# A helical minibinder against an ester cyclase

A phenylalanine on one of the target's strands lay where both helices of the starting binder could reach it. The target was an ester cyclase from Nitrolancea hollandica Lb, and the binder a miniprotein of 67 residues. Every structure and outcome here came from computation, with no assay behind it.

Target sequence: MSVEANMAIIQRRYQDLNRHDLDAAMTLLAPNFVFYAPGATEVTDASGWRRFFTMYYRAFPDLRFIEDQAFASGNNVALRWTAHGTQLNEFLSVPPTGKQITTLGIALFHIEGDKIAAEWLEFDQLGLVQQLGVILVRGRLASS

Starting binder: MKRRRKRRREFEERILEVLKSQFRRSVKFKKALREIAANSDSDDEESAKDLLDWFERSMRGLAEFLE

Folding the sequences together gives this model.
């Protein structure tokens, strides 16, 4: 599809995510969708994608994305985003802190037809856990 | 006291493994981003360079932390 059509798919994706409407967001995923989650050694699928966002929405019930900067080449889109949230439940064994976080990330998308066929997601995970008060000593972690 | 210390150690190991895995996977992610950037039109060239630079700085900081 055109660059404009592909960008509209991504805009709709983040509208759905900002409503925390995973059912709506999943209608944009192709039947053969593959997800390269942050730090994952293996690819997963739409159900893994749903589990990923469910975990984050649970920890950060007000999670919201801002699309900062995007560019496309053919059917591939790269997007830099900023996410805001407040940690109100356990996240990666970190007890709820009540802290507000801001984190930056990049999502890469491959579009086939009018659907997202692949997504690669990475973000500043070190910065995120530091904002939650996890004190990191070089090569080791110490919780406070 | 021992149960709390064990839980804390498991917590630290989990976070470290997530960070190590992110660093190991960063090469594939950078390759994918570069491919998109290389095939973008000239209007997007600066944006693509900025994203690549940001990602490389983030991964360098992570690598230094993990050493």
């Amino acid at each position: 599809m055109s660059v404009e059509a592909n960008m509209a798919i991504i805009q709709r994706r983040y509208q759905d995510l900002n409503r925390h409407d995973l059912d709506a967001a999943m209608t944009l995923l192709a039947p053969n969708f593959v997800f390269y989650a942050p730090g994952a050694t293996e690819v997963t699928d739409a159900s893994g994608w749903r589990r990923f966002f469910t975990m984050y929405y649970r920890a950060f019930p007000d999670l919201r994305f801002i699309e900062d900067q995007a560019f496309a080449s053919g059917n591939n889109v790269a997007l830099r985003w900023t996410a805001h949230g407040t940690q109100l439940n356990e996240f990666l064994s970190v007890p709820p802190t009540g802290k507000q976080i801001t984190t930056l990330g990049i999502a890469l998308f491959h579009i086939e037809g009018d659907k997202i066929a692949a997504e690669w997601l990475e973000f500043d995970q070190l910065g995120l856990v530091q904002q939650l008060g996890v004190i990191l000593v070089r090569g080791r972690l110490a919780s406070s | 006291m021992k149960r709390r210390r064990k839980r804390r150690r498991e917590f630290e190991e989990r976070i470290l493994e997530v960070l190590k895995s992110q660093f190991r996977r960063s090469v594939k992610f950078k390759k994918a981003l570069r491919e998109i950037a290389a095939n973008s039109d000239s209007d997007d060239e600066e944006s693509a360079k900025d994203l690549l630079d940001w990602f490389e700085r983030s991964m360098r900081g992570l690598a230094e932390f993990l050493e």

That phenylalanine, target F71, met binder I36 and A37 from helix 1 and D44, A48 and L51 from helix 2. Each mutant was built on the current lead, the best design up to that point, and compared with it.

## 1. E12M

E12M was expected to leave binding as it was. In helix 1, the glutamate had only grazed target L141, whereas methionine settled against the target's hydrophobic V134, L136 and L141. Elsewhere, binder S47 lost its hydrogen bond to target Q69 and binder F55 left target E122, perhaps cancelling the gain. The starting design remained the lead.

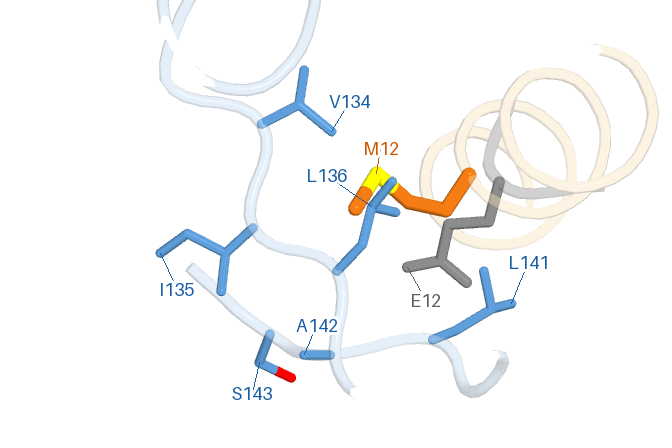
E12M near target V134, L136 and L141, with the old side chain gray, the new one orange and target residues blue. Only one of the repeated predictions is pictured each time, with dashes for its possible hydrogen bonds; the discussion ignores those that don't recur across predictions.

## 2. L62F+F65M

The model said L62F+F65M weakened the interface. In helix 2, L62 had brushed target L126, and F65 had rested on target L126 and L136. The mutant could not be placed reliably, so its contacts were unknown. Moving the aromatic ring may have spoiled the fit to these leucines. Both mutations were dropped.

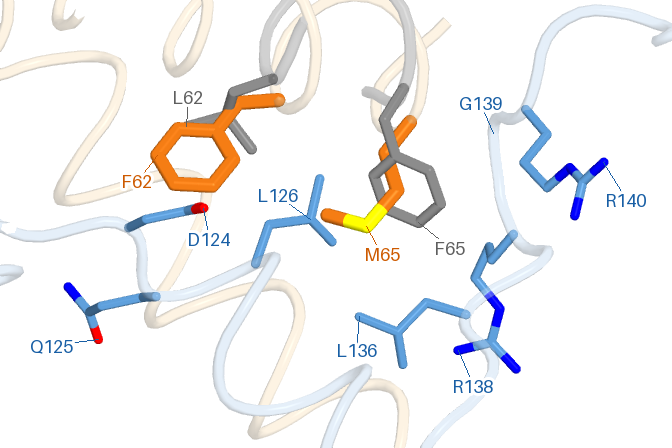
L62F and F65M near target L126 and L136.

## 3. E12Q+I15V+I36E+E67F

With E12Q+I15V+I36E+E67F, predicted affinity decreased, and no dependable pose emerged. Binder I15 had lain against target V129 and V134, and I36 against target F71, N76 and L108, while E12 and the terminal E67 were peripheral. A charge at the largely hydrophobic position 36 was a plausible cause, though never tested alone. The lead stood.

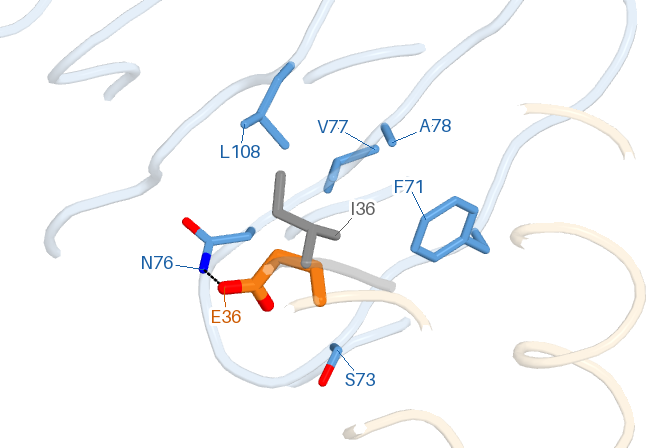
I36E near target F71, N76 and L108.

## 4. E12L+F29R+D44L+F65M

The binder bearing E12L+F29R+D44L+F65M was predicted to engage the target less tightly than the current lead. Its placement was uncertain. F29, in helix 1, had covered target I106, L108, W120, L121 and E122, a mostly nonpolar surface that would suit arginine poorly. Binder D44 had touched target F71, and the F65 ring was removed too, so no single mutation could be blamed. None was kept.

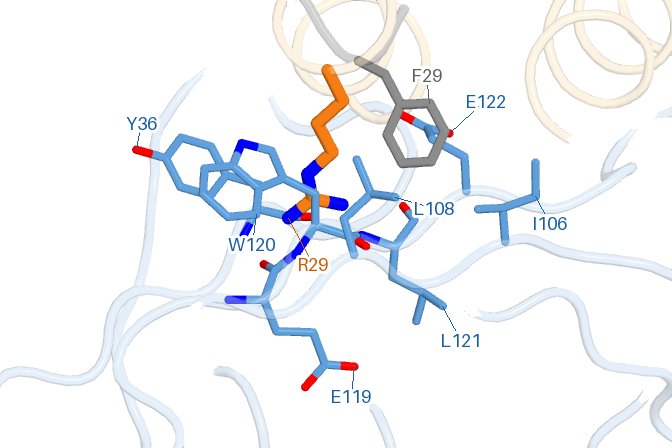
F29R, laid onto the earlier design's pose, near target I106, L108, W120 and E122.

## 5. V18I+S21F+A48E+F55M

Introducing V18I+S21F+A48E+F55M gave a decline in predicted binding, with no trustworthy pose. Binder S21 had hydrogen-bonded to the backbone of target G39, which a phenylalanine side chain cannot do. A48 had sat against target F71, where glutamate would add bulk and charge. V18 had skimmed target Q125 and F55 had met target E122. The set was discarded.

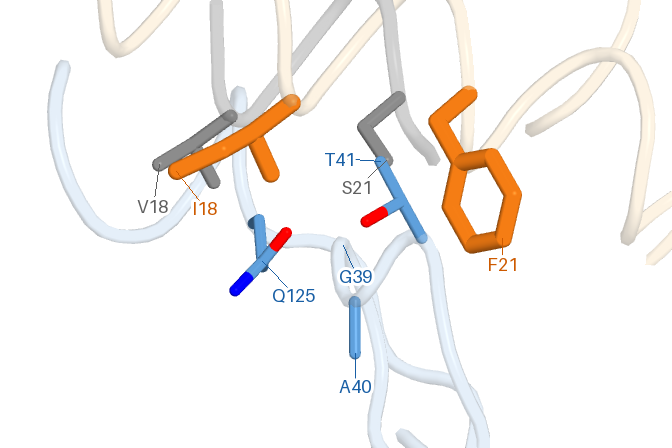
S21F and V18I near target G39, A40, T41 and Q125.

## 6. E64D

E64D was expected to leave binding about the same. Neither acid at this helix 2 position held a lasting contact with the target. Hydrogen bonds from binder R14 to target S93 and binder S47 to target Q69 disappeared, suggesting that neither was essential. The lead was unchanged.

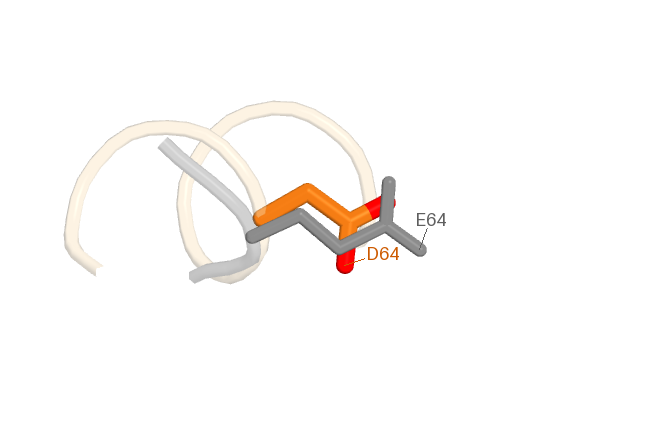
E64D, with no target residue close enough to be drawn.

## 7. E12Q+R25T

The model said E12Q+R25T strengthened the interface. Q12 hydrogen-bonded to the backbone of target I135, and its amide, unlike a carboxylate, can act as a donor. Further along helix 1, R25 had hydrogen-bonded to the backbone of target A40; the compact threonine instead nestled against target G39 and T41. Binder S40 also reached target F71, and binder L51 reached target A78. The credit could not be divided, and this mutant became the lead.

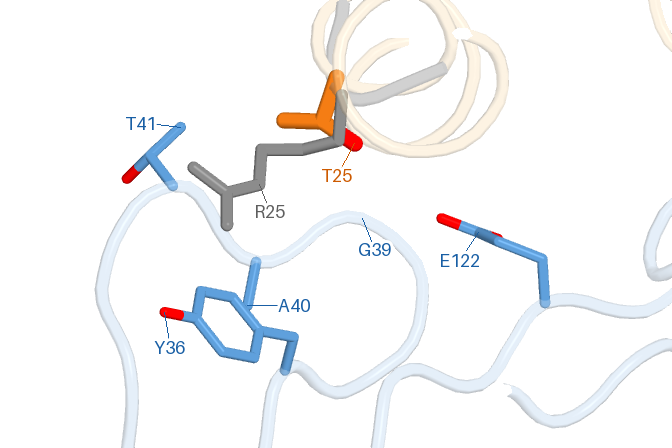
R25T near target G39, A40 and T41.

## 8. Q12E+R14N+Q22L+L62Y

With Q12E+R14N+Q22L+L62Y, predicted affinity fell sharply, and the pose became unreliable. Binder Q22 had hydrogen-bonded to target E122, Q125 and the F123 backbone, a network that leucine cannot supply. The other mutations replaced the partners of target I135 (Q12), L92 and S93 (R14), and L126 (L62). Losing several polar links together probably mattered. The mutant was dropped.

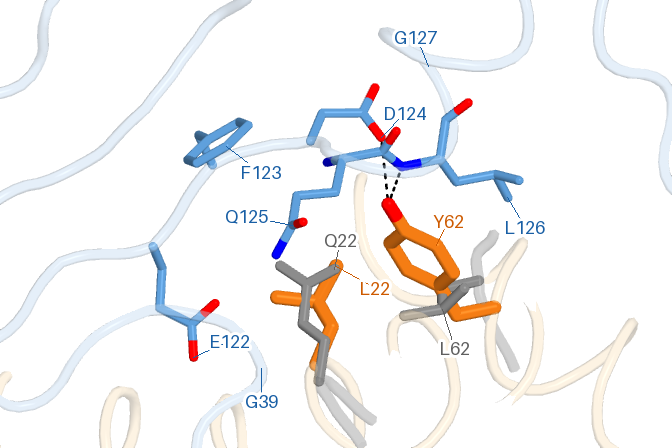
Q22L and L62Y near target E122, F123, Q125 and L126.

## 9. G61R

The binder bearing G61R was predicted to engage the target far more tightly than the current lead. The helix 2 glycine had hardly reached target L126, whereas arginine formed a salt bridge with D124 in a target loop. Replacing glycine may also have steadied the helix. As the only mutation, G61R earned the credit and was carried forward.

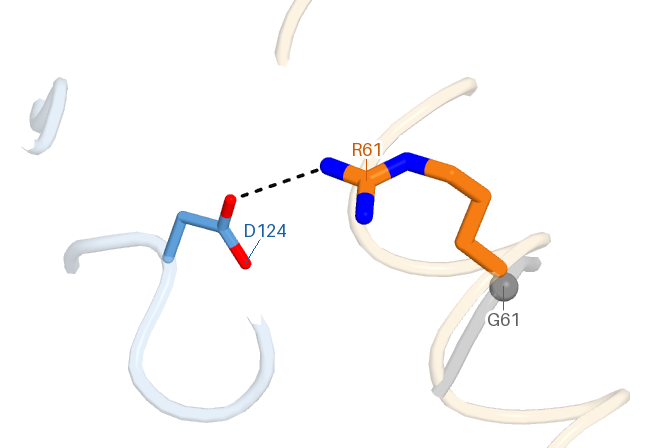
G61R near target D124.

## 10. R14E

Introducing R14E gave a decline in predicted binding. Like the arginine, E14 leaned on target L92, and it added a hydrogen bond to target S93, so local contacts did not explain the result. Far away, helix 2 loosened, with binder S47, D50 and L51 losing touch with target F71, Q69 and L79, respectively. R14 stayed.

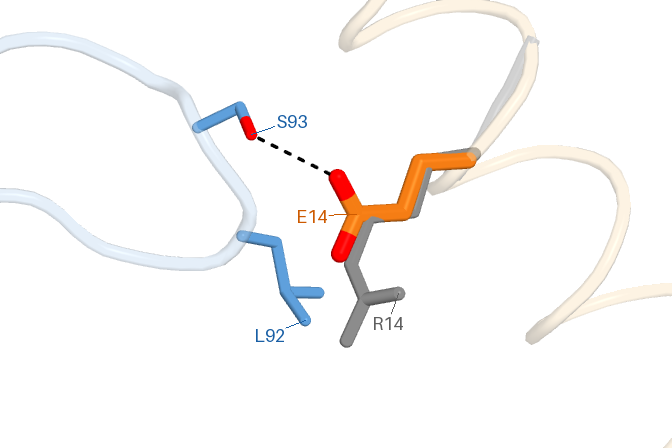
R14E near target L92 and S93.

## 11. K28R+S47T

K28R+S47T was expected to improve binding. In helix 1, K28 had held no persistent contact, but arginine lay against target Y36 and hydrogen-bonded to the target A40 backbone. In helix 2, S47 had touched target F71, while threonine, with its extra methyl group, spanned both Q69 and F71. Binder A32 also met target W120, although D50 and L51 each gave up some contact. Either mutation may have helped, and both entered the lead.

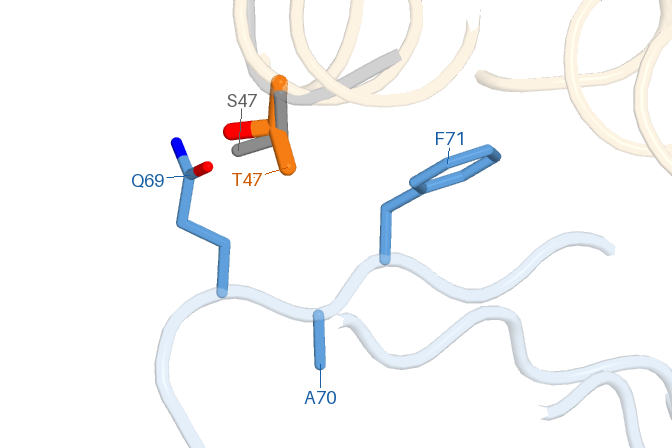
S47T near target Q69, A70 and F71.

## 12. F11T+E67A

The model said F11T+E67A left the interface about as strong as before. Binder F11 had spread over target S93, V94, P95 and V134. Threonine kept S93 and V94 and hydrogen-bonded to the S93 backbone, possibly making up for the lost ring. The terminal A67 just grazed target R138, where E67 had held nothing. Neither mutation was kept.

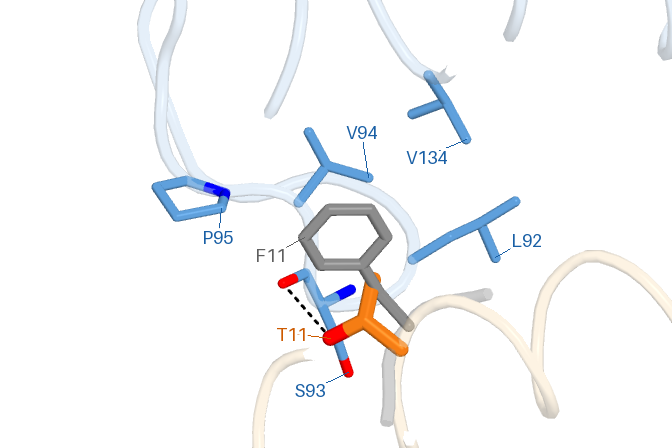
F11T near target S93, V94, P95 and V134.

## 13. E10R+K20R+E64D+F65Y

With E10R+K20R+E64D+F65Y, predicted affinity stayed put. Binder positions 10, 20 and 64 had no stable target partner before or after. Y65 rested on target L126 and L136 as F65 had, suggesting that either aromatic ring could serve there. The lead stood.

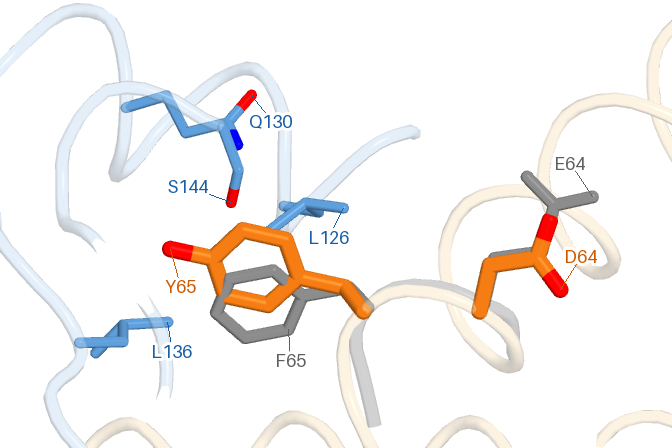
F65Y and E64D near target L126 and L136.

## 14. Q12E+L33G+F65Y+E67D

The binder bearing Q12E+L33G+F65Y+E67D was predicted to engage the target far less tightly than the current lead. Position 12 lost its contact with target L136, and G33 scarcely reached target L108, which L33 had covered. Binder A37 and S40 left target F71, and L51 left target A78.

Y65 kept both target leucines and added a backbone hydrogen bond to target G139, which D67 brushed. Since F65Y had been tolerated before, likelier causes were the charge at 12 and a helix-loosening glycine at 33. All were discarded.

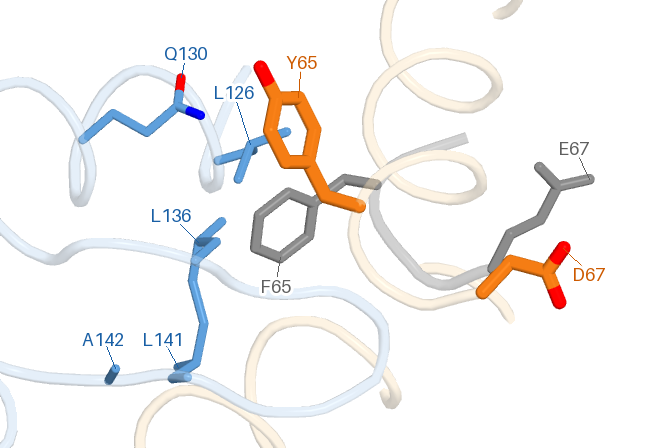
F65Y and E67D near target L126, L136 and L141.

## 15. R7G+R28E+L51F+S58N

Introducing R7G+R28E+L51F+S58N gave an improvement in predicted binding. In helix 2, L51 had touched target F71, A78, R80 and I106, and the broader phenylalanine extended this to Q69 and L79. N58 settled against target D124, which serine had only skimmed.

In helix 1, G7 gave up target P95, and E28 lost target Y36 and A40, though binder R24 now bonded to the target G39 backbone. Binder Q22 let go of target Q125. Fuller coverage of the strands by F51 was a reasonable but unisolated explanation. This mutant became the lead.

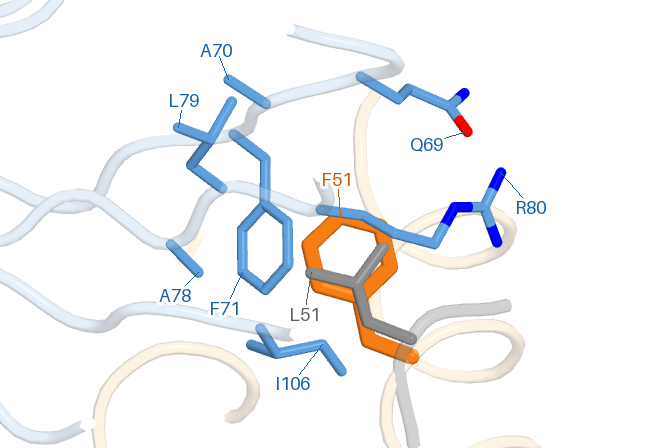
L51F near target Q69, F71, A78, L79, R80 and I106.

## 16. F29A+F51Y

F29A+F51Y was expected to weaken binding greatly. Alanine made only glancing contact with the target L108, W120 and E122 that F29 had covered, and lost I106 and L121. Y51 hydrogen-bonded to the backbones of target Q69 and R80 but left L79, while binder R24 lost target G39 and T41. Stripping the F29 ring probably did much of the damage, although the tyrosine may have contributed. Neither was kept.

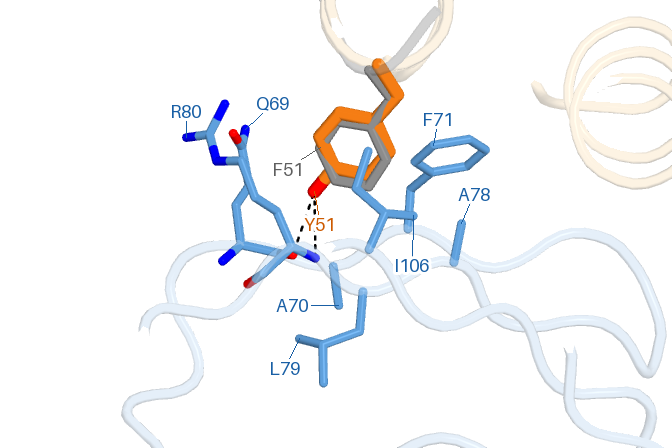
F51Y near target Q69, F71, A78, R80 and I106.

## What the predictions favored

The best design was mutant 15, carrying R7G+E12Q+R25T+K28E+S47T+L51F+S58N+G61R relative to the start. It had a confidently modelled interface and was predicted to bind far better than the starting design.

Final binder: MKRRRKGRREFQERILEVLKSQFRTSVEFKKALREIAANSDSDDEETAKDFLDWFERNMRRLAEFLE

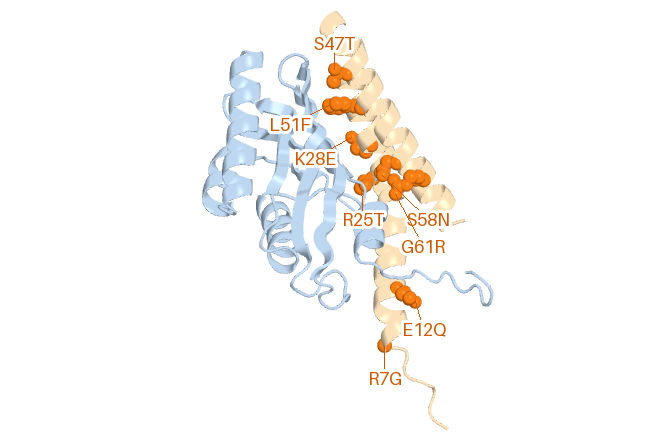
The whole final complex, with the target pale blue, the binder pale orange and the side chains that differ from the start as orange spheres.

The predictions favored nonpolar coverage of the target's strands: phenylalanine at binder 29 over I106, L108 and W120, phenylalanine at 51 over F71 and A78, and aliphatic residues at 33 and 36. In the best design, binder I15 met target V94 and V129, and an aromatic ring at 65 covered target L126 and L136.

Among polar contacts, the clearest gain came from arginine at binder 61 opposite target D124. The favored design also had glutamines at 12 and 22, bonding to the target's I135 backbone and E122, and threonines at 25 and 47, beside target G39 and Q69. Binder positions 10, 11, 20 and 64 tolerated the changes tried.

The predictions argued against glutamate at binder 14. With less certainty, because these mutations came in groups, they also disfavored shrinking 29 or 33, placing charge at 29, 36 or 48, restoring glutamate at 12, removing the amide at 22, and replacing the ring at 65 with methionine.